Designing a minibinder against a YdhG-like domain-containing protein

The target is a YdhG-like domain-containing protein from a Flavobacteriales bacterium, shown here as a sequence that may be one domain of the full protein.

Target sequence: MRKPKPSKPSSILAGGARFANAQELLDFLPVDERALMEVLREFIISEAPDLKERLSFNILAYKGRRDVCFIWPASVLWGGKKTYDGVRFGFSHADLLDDPSGYLERGSRKQVYWRDLTQFTRADERMLRQLLREAVERDRERTAGLK

Starting minibinder, the first incumbent: SAEEVLARIRRETGVSYDPDDTRRVLRRAGLDLPVAAIQALVFLSQSYSLAKIEEKLRALGVSEADRREVIRKVKAVQKVLADRFGIDLDAVNN

Structure prediction before any mutation:
């Protein structure tokens, strides 16, 4: 008669969840994060169609000749802590990018900078389009061996 | 062994994660591990700080030698995450 108490798994990976692909990750997320991830995923695919999307450490990473950018939903925790809301749009080699307004958060990091988004405004779209196009160009130059 | 501890954690928690790219990245970092061990390592790294992982391993009766090796592997995962995604290790572990 009594239902057993549900066993509460820790973090987003608890309970045996397996994300074989991006869609399974998206289906796991809270509604607001999923919607934003879908918009950003489509934006990246549209702007940089030659990048390869990888589900890596439960984060969507985009690779050309090397890592270019990633989108990291806040509900994918590390160390059991949620430290931001929405989605982190990061650039793997952001030190190569021209960002005079300081749109990306640098902190004390050498290469990986990001912008945390709770929505995708037209201003965000303009900034990220410029940055993503530059990041793709820098990635192409990598194999030239001249940078 | 640390691999046996990680396999036990995978079984007891039921965590699942497709480690295709994750395993490739970890292998280049010197961690060539079975899928079950990778799944458990990612679960621990996402769920807990290092101090909390140590507490959990003690509570599971894991020997000191095996606890040390599991922690070493988690630190290797954390280094990959810091290098690749910019995770602040001080924030994660404190």
């Amino acid at each position: 008669m009594r239902k057993p108490k549900p066993s509460k798994p820790s973090s987003i990976l608890a309970g045996g969840a397996r994300f074989a692909n991006a869609q399974e990750l998206l289906d796991f997320l809270p509604v607001d994060e999923r919607a934003l991830m879908e918009v950003l995923r489509e934006f990246i695919i549209s702007e940089a169609p030659d990048l390869k999307e990888r589900l890596s450490f439960n984060i969507l990473a985009y690779k050309g000749r090397r890592d270019v950018c990633f989108i990291w939903p806040a509900s994918v925790l590390w160390g059991g802590k949620k430290t931001y809301d929405g989605v982190r749009f990061g650039f793997s080699h952001a030190d190569l990018l021209d960002d005079p307004s300081g749109y990306l958060e640098r902190g004390s990091r050498k290469q990986v900078y990001w912008r945390d988004l709770t929505q995708f405004t037209r201003a965000d779209e303009r900034m990220l389009r410029q940055l993503l196009r530059e990041a793709v160009e820098r990635d192409r130059e990598r194999t030239a061996g001249l940078k | 062994s640390a691999e046996e501890v990680l396999a036990r954690i995978r079984r007891e928690t039921g965590v699942s994660y497709d480690p295709d790219d994750t395993r490739r990245v970890l292998r280049r970092a010197g961690l060539d591990l079975p899928v079950a061990a990778i799944q458990a390592l990612v679960f621990l790294s996402q769920s807990y700080s290092l101090a909390k992982i140590e507490e959990k391993l003690r509570a599971l009766g894991v020997s000191e030698a095996d606890r040390r090796e599991v922690i070493r592997k988690v630190k290797a995962v954390q280094k990959v995450l810091a290098d690749r995604f910019g995770i602040d290790l001080d924030a994660v572990n404190n």

Every structure and every effect described below was computed by a structural model, not measured, so each is a likely but unverified prediction.

Round 1. R68A: the binder was predicted to be about on par with the incumbent, so the starting design stayed in place. R68 sits on the binder's helix 5, and its long, positively charged side chain had no lasting contact with the target. The much smaller, uncharged alanine had none either. With nothing at the interface to lose, a neutral result is what one would expect, and it suggests that the charge at this position matters little to binding.

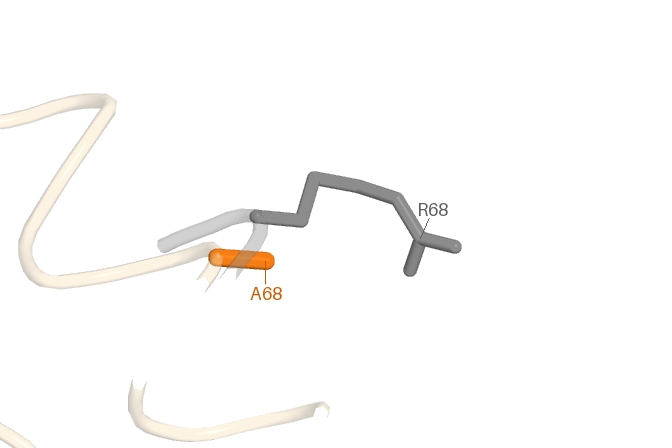
Close-up of R68A, with the old side chain in gray and the new one in orange; no target residue (these are drawn in blue) is close enough to appear. Each close-up shows one of several predicted models, with close polar atoms joined by dashes; some don't hold up in repeat predictions, and the text doesn't count them.

Round 2. With T22L in place, the binder was predicted to underperform the incumbent by a wide margin, and the change was dropped. T22 is on the binder's helix 2. Its side chain hydrogen-bonded to the backbone of the target's F57 and also rested against that residue. Leucine is nonpolar and cannot make that hydrogen bond, which probably contributed to the loss. The model did not settle on a reliable placement for the variant, so what L22 would touch instead is unknown.

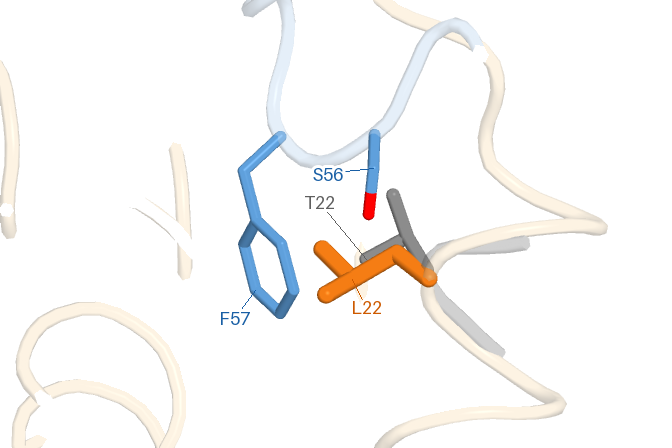
Close-up of T22L, with the variant laid onto the earlier design's pose, beside target residues S56 and F57.

Round 3. When Q39W and V42Y were modeled together, the complex with the target was predicted to be strongly destabilized, so neither was kept. Both positions are on the binder's helix 3. Q39 had no steady contact with the target, while V42 only just reached the target's W78. Each change brought in a much larger aromatic side chain, and the added bulk may have been hard to fit. That is only an inference, since the variant had no trustworthy pose, and the pair cannot show which change did the harm.

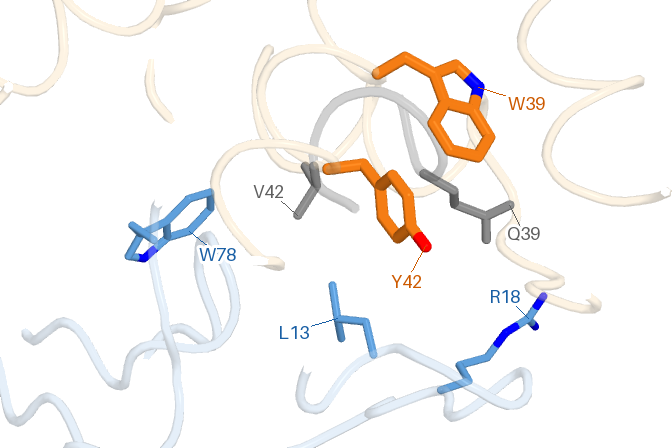
Close-up of V42Y and Q39W, with the variant laid onto the earlier design's pose, near target residues L13, R18 and W78.

Round 4. When D18M was introduced into the incumbent, predicted binding held roughly steady, and the incumbent was retained. D18 lies in a loop just before the binder's helix 2, where it touched the target's A20. Methionine swapped a negative charge for a longer nonpolar chain and found no lasting contact of its own. Elsewhere, the binder's F85 lost its contact with the target's W72. Contact with a small alanine is probably a minor contribution, which would fit the near-neutral result. In this pose, D18 had no charged partner to give up.

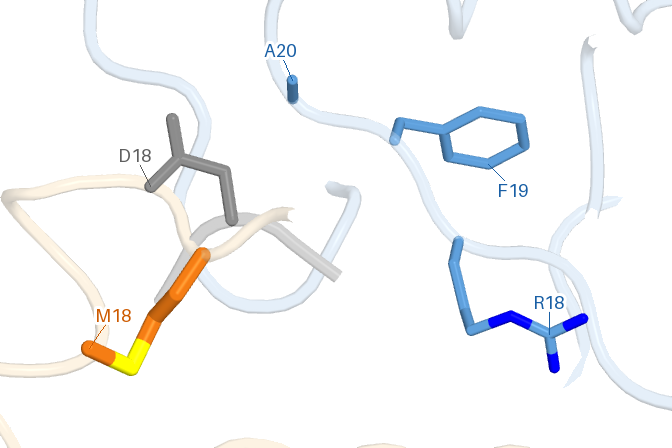
Close-up of D18M, with target residues R18, F19 and A20.

Round 5. The variant carrying S45L and V92Q was predicted to engage the target far less strongly than the incumbent did, and both changes were discarded. S45, on the binder's helix 3, touched the target's W78 and shared a backbone-to-backbone hydrogen bond with G79. V92, on helix 6, also lay against W78. Glutamine is more polar than valine and so probably suits the face of a tryptophan less well, while leucine is bulkier than serine. With no dependable pose for the variant, the blame cannot be divided between them.

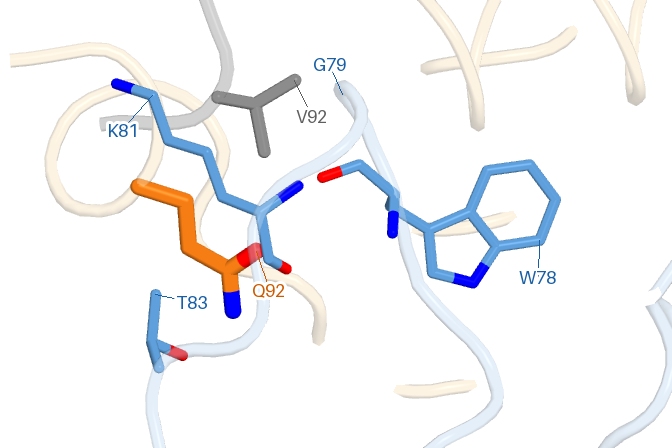
Close-up of V92Q, with the variant laid onto the earlier design's pose, near target residues W78, G79, K81 and T83.

Round 6. T22L with R84W: the binder was predicted to be looser than the incumbent, which remained unchanged. R84, on the binder's helix 5, had hydrogen-bonded to the target's S56 and formed a salt bridge with its D67. W84 made neither contact and lay against K110 and Q111 instead, while L22 held nothing steadily. The whole binder shifted. D18 gained a salt bridge with the target's R54, but D21 lost its contacts with R54 and S56 and came near D67, which is also negative. Losing the arginine's charge pairing is a plausible part of the decline, though the two changes were not separated here.

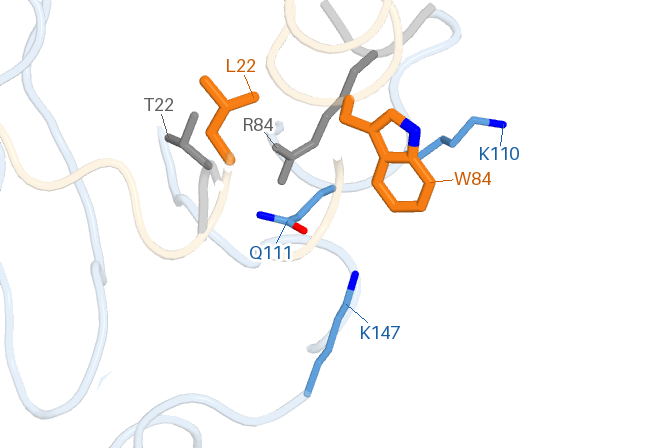
Close-up of R84W and T22L, with the old binder laid onto the new pose, near target residues K110, Q111 and K147.

Round 7. With A91M in place, the binder was predicted to match the incumbent closely, so the change was not adopted. A91 is on the binder's helix 6, where its backbone hydrogen-bonded to the target's K81. That bond does not depend on the side chain, and M91 kept it while its longer side chain reached T83. In other parts of the interface, the binder's S16 gained a backbone-to-backbone hydrogen bond with the target's F19, and Y17 lost its contact with N58. These small gains and losses may roughly have cancelled out.

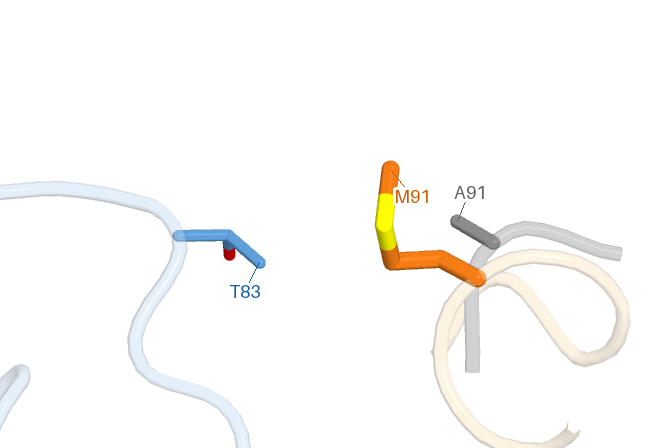
Close-up of A91M, with target residue T83.

Round 8. When I87V was modeled, the complex with the target was predicted to be essentially unaffected, and isoleucine stayed. I87 is in the loop between the binder's helices 5 and 6, resting against two target tryptophans, W72 and W78. Valine is one carbon smaller but just as nonpolar, and it touched the same pair. This position seems to tolerate a slight trim as long as the side chain stays greasy.

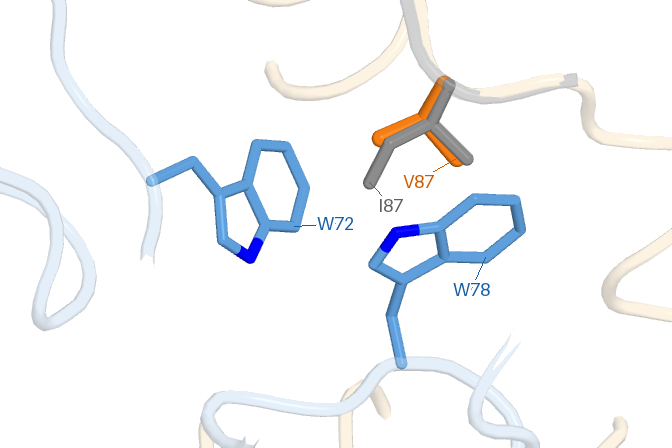
Close-up of I87V, with target residues W72 and W78.

Round 9. When F85L and G86D were introduced into the incumbent, predicted binding declined, and neither was carried forward. F85, at the end of the binder's helix 5, had touched F57, I59, F70 and W72 on the target. The smaller, non-aromatic L85 kept F57 and W72 and added W78, but lost I59 and F70. Next to it, D86 formed a salt bridge with the target's R88 and touched W114. Further away, V80 lost F57, I87 lost W72, and A91 lost its backbone hydrogen bond to K81. The new salt bridge evidently did not make up for the rest, though the pair leaves each change's share unknown.

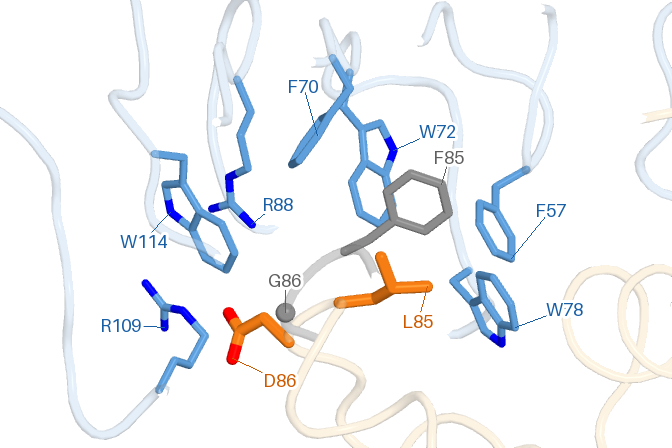
Close-up of F85L and G86D, with target residues F57, F70, W72, W78, R88, R109 and W114.

Round 10. The variant with S1G and V70I was predicted to engage the target more strongly than the incumbent did, and it became the new incumbent. S1 is at the binder's flexible start and V70 is on helix 5. Neither touched the target before or after the changes, which removed a small polar side chain at one site and added a single carbon at the other. The contacts do not explain the gain, and because the two were made together, neither can be given the credit.

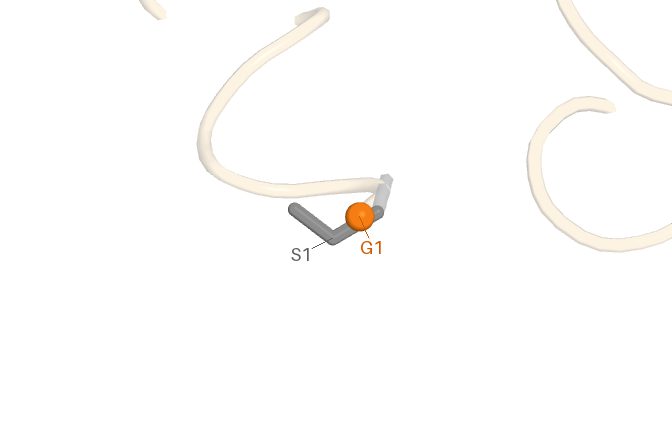
Close-up of S1G, with no target residue close enough to be drawn.

Round 11. L60F: the binder was predicted to be looser than the incumbent, and leucine was kept. L60 is on the binder's helix 4, where in this incumbent it rested against the target's I12 and L13. The larger, flat phenylalanine touched only I12. Nearby, K56 lost its side-chain hydrogen bond to the backbone of I12, and A59 lost its contact with the same residue. Phenylalanine is nonpolar too, so greasiness alone was not enough. Its extra bulk probably disturbed the neighbors.

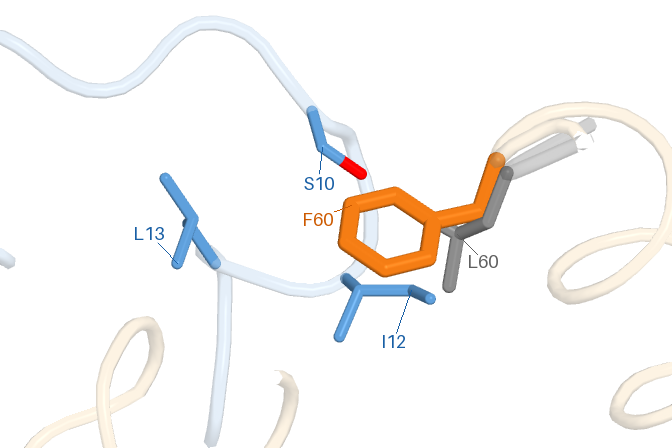
Close-up of L60F, with target residues S10, I12 and L13.

Round 12. With V25M in place, the binder was predicted to fall far short of the incumbent, which stood. V25 is on the binder's helix 2 and lay against the target's F57. Methionine is also nonpolar, but it is longer and more flexible, and it scarcely reached F57 at all. The likely lesson is about shape: a compact side chain seems to suit this spot better than a long one.

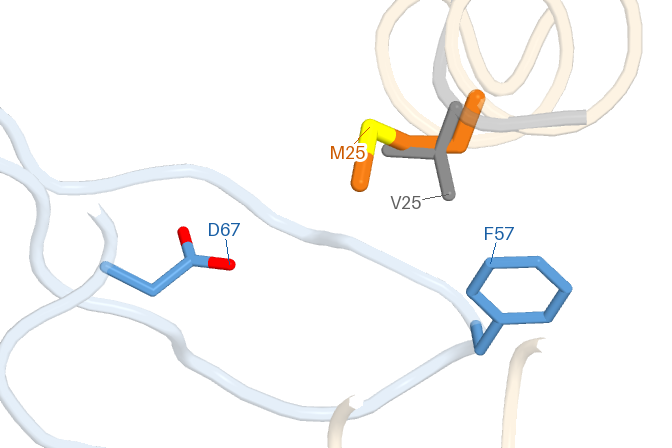
Close-up of V25M, with target residues F57 and D67.

Round 13. When V77R was modeled, the complex with the target was predicted to be strongly destabilized, so valine remained. V77 is on the binder's helix 5 and had only a faint contact with the target's F57, and so did R77. The change shows up elsewhere, because the binder shifted its pose. F43 gained contacts with R18, F57 and N58, while I9 and T13 lost L13 and D21 lost R54. A long, charged side chain is probably a poor substitute for a small nonpolar one beside a phenylalanine, but the local contacts alone do not account for so large a drop.

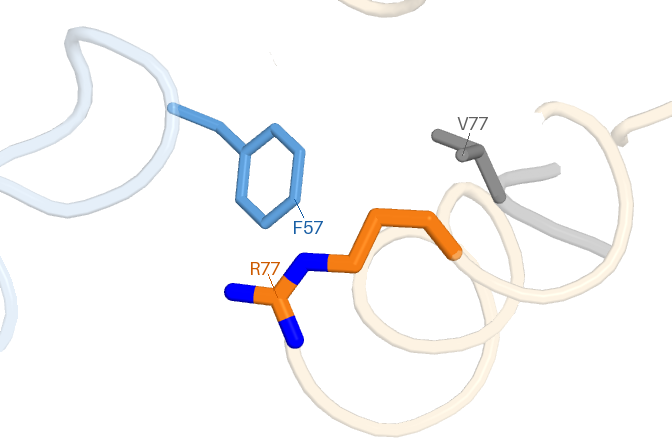
Close-up of V77R, with target residue F57.

Round 14. When D32P was introduced into the incumbent, predicted binding improved, and the variant became the new incumbent. D32 is in the loop between the binder's helices 2 and 3, and neither it nor P32 touched the target. The differences lay elsewhere. D18 and D20 each formed a salt bridge with the target's R54, and E12 came to rest against L13. In exchange, D21 lost R54, and T22 lost both its hydrogen bond to the backbone of F57 and its contact with that residue. The two new charge pairs may account for some of the gain, but how a distant proline produced them is not shown.

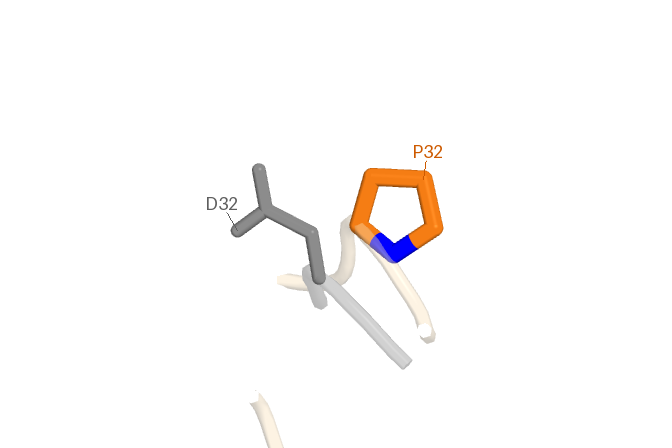
Close-up of D32P, with the old binder laid onto the new pose and no target residue close enough to be drawn.

Round 15. The A7E variant was predicted to engage the target about as strongly as the incumbent did, so alanine stayed. A7 is on the binder's helix 1 and had no steady contact with the target. Glutamate, larger and negatively charged, had none either. As with R68, a change of charge away from the contact surface appears to matter little.

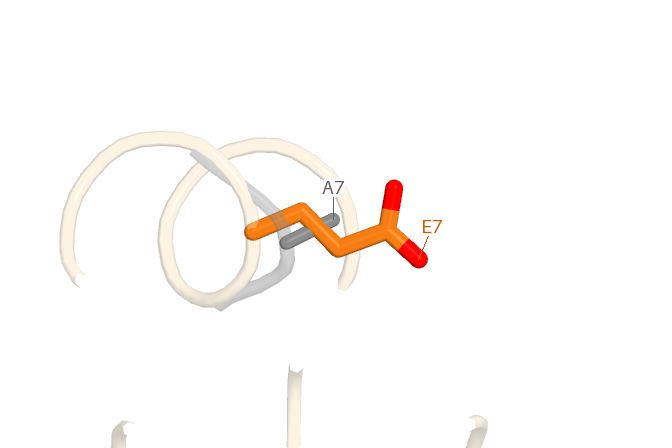
Close-up of A7E, with no target residue close enough to be drawn.

Round 16. L60I: the binder was predicted to be roughly on par with the incumbent, which was left as it was. In this incumbent, L60 on helix 4 touched the target's I12, and I60 kept that contact. Isoleucine has the same number of carbons as leucine, only branched differently, so a similar result is reasonable. Together with the phenylalanine tried earlier, this suggests that the position accepts a mid-sized aliphatic side chain but not a bulky aromatic one.

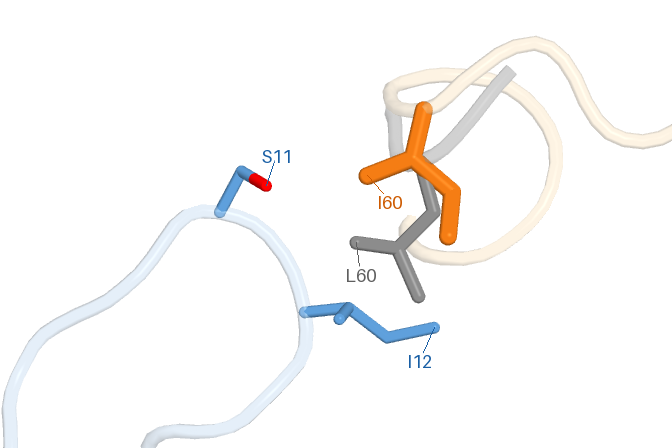
Close-up of L60I, with target residues S11 and I12.

The best design overall was the one from round 14, which carries S1G, V70I and D32P and was predicted to bind far better than the starting design.

Final sequence: GAEEVLARIRRETGVSYDPDDTRRVLRRAGLPLPVAAIQALVFLSQSYSLAKIEEKLRALGVSEADRREIIRKVKAVQKVLADRFGIDLDAVNN

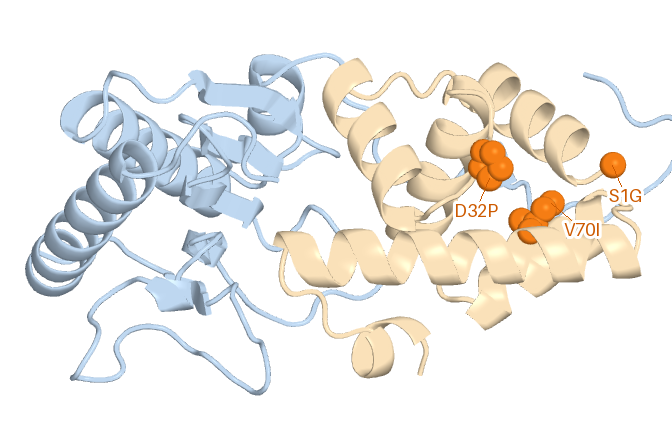
The whole final complex, with the target in pale blue, the binder in pale orange and the side chains that differ from the start as orange spheres.

What this target wants from a binder, according to the predictions, is a set of nonpolar contacts framed by well-placed charges. In the final model, V25, V42 and L81 meet the target's F57, F85 meets I59 and F70, and L81, I87 and V92 meet W78. At the other end, I9, L44 and L60 gather around I12. Fit seems to matter as much as greasiness: position 25 favored valine over methionine, position 60 accepted leucine or isoleucine but not phenylalanine, and position 87 accepted isoleucine or valine.

The charges favor acids facing the target's R54, here D18 and D20, and arginines facing its D67, here R24 and R84. D18 could be replaced at little cost in the starting pose, but it was not retested after its salt bridge formed. R84 also hydrogen-bonds to S56, and the one variant that replaced it did worse, though T22L was present too. The backbones of A91 and N94 hold K81, which leaves position 91 some freedom in its side chain.

The predictions advise against leucine at position 22, which did worse both alone and in a pair, even though the final design no longer relies on T22 for contact. They also disfavor arginine at position 77. Large aromatics at 39 and 42, the S45L and V92Q pair, and the F85L and G86D pair all look unpromising, but their individual effects remain unresolved. Finally, both improvements came from changes that do not touch the target, so positions away from the interface are worth exploring too, even when the contacts cannot say why they help.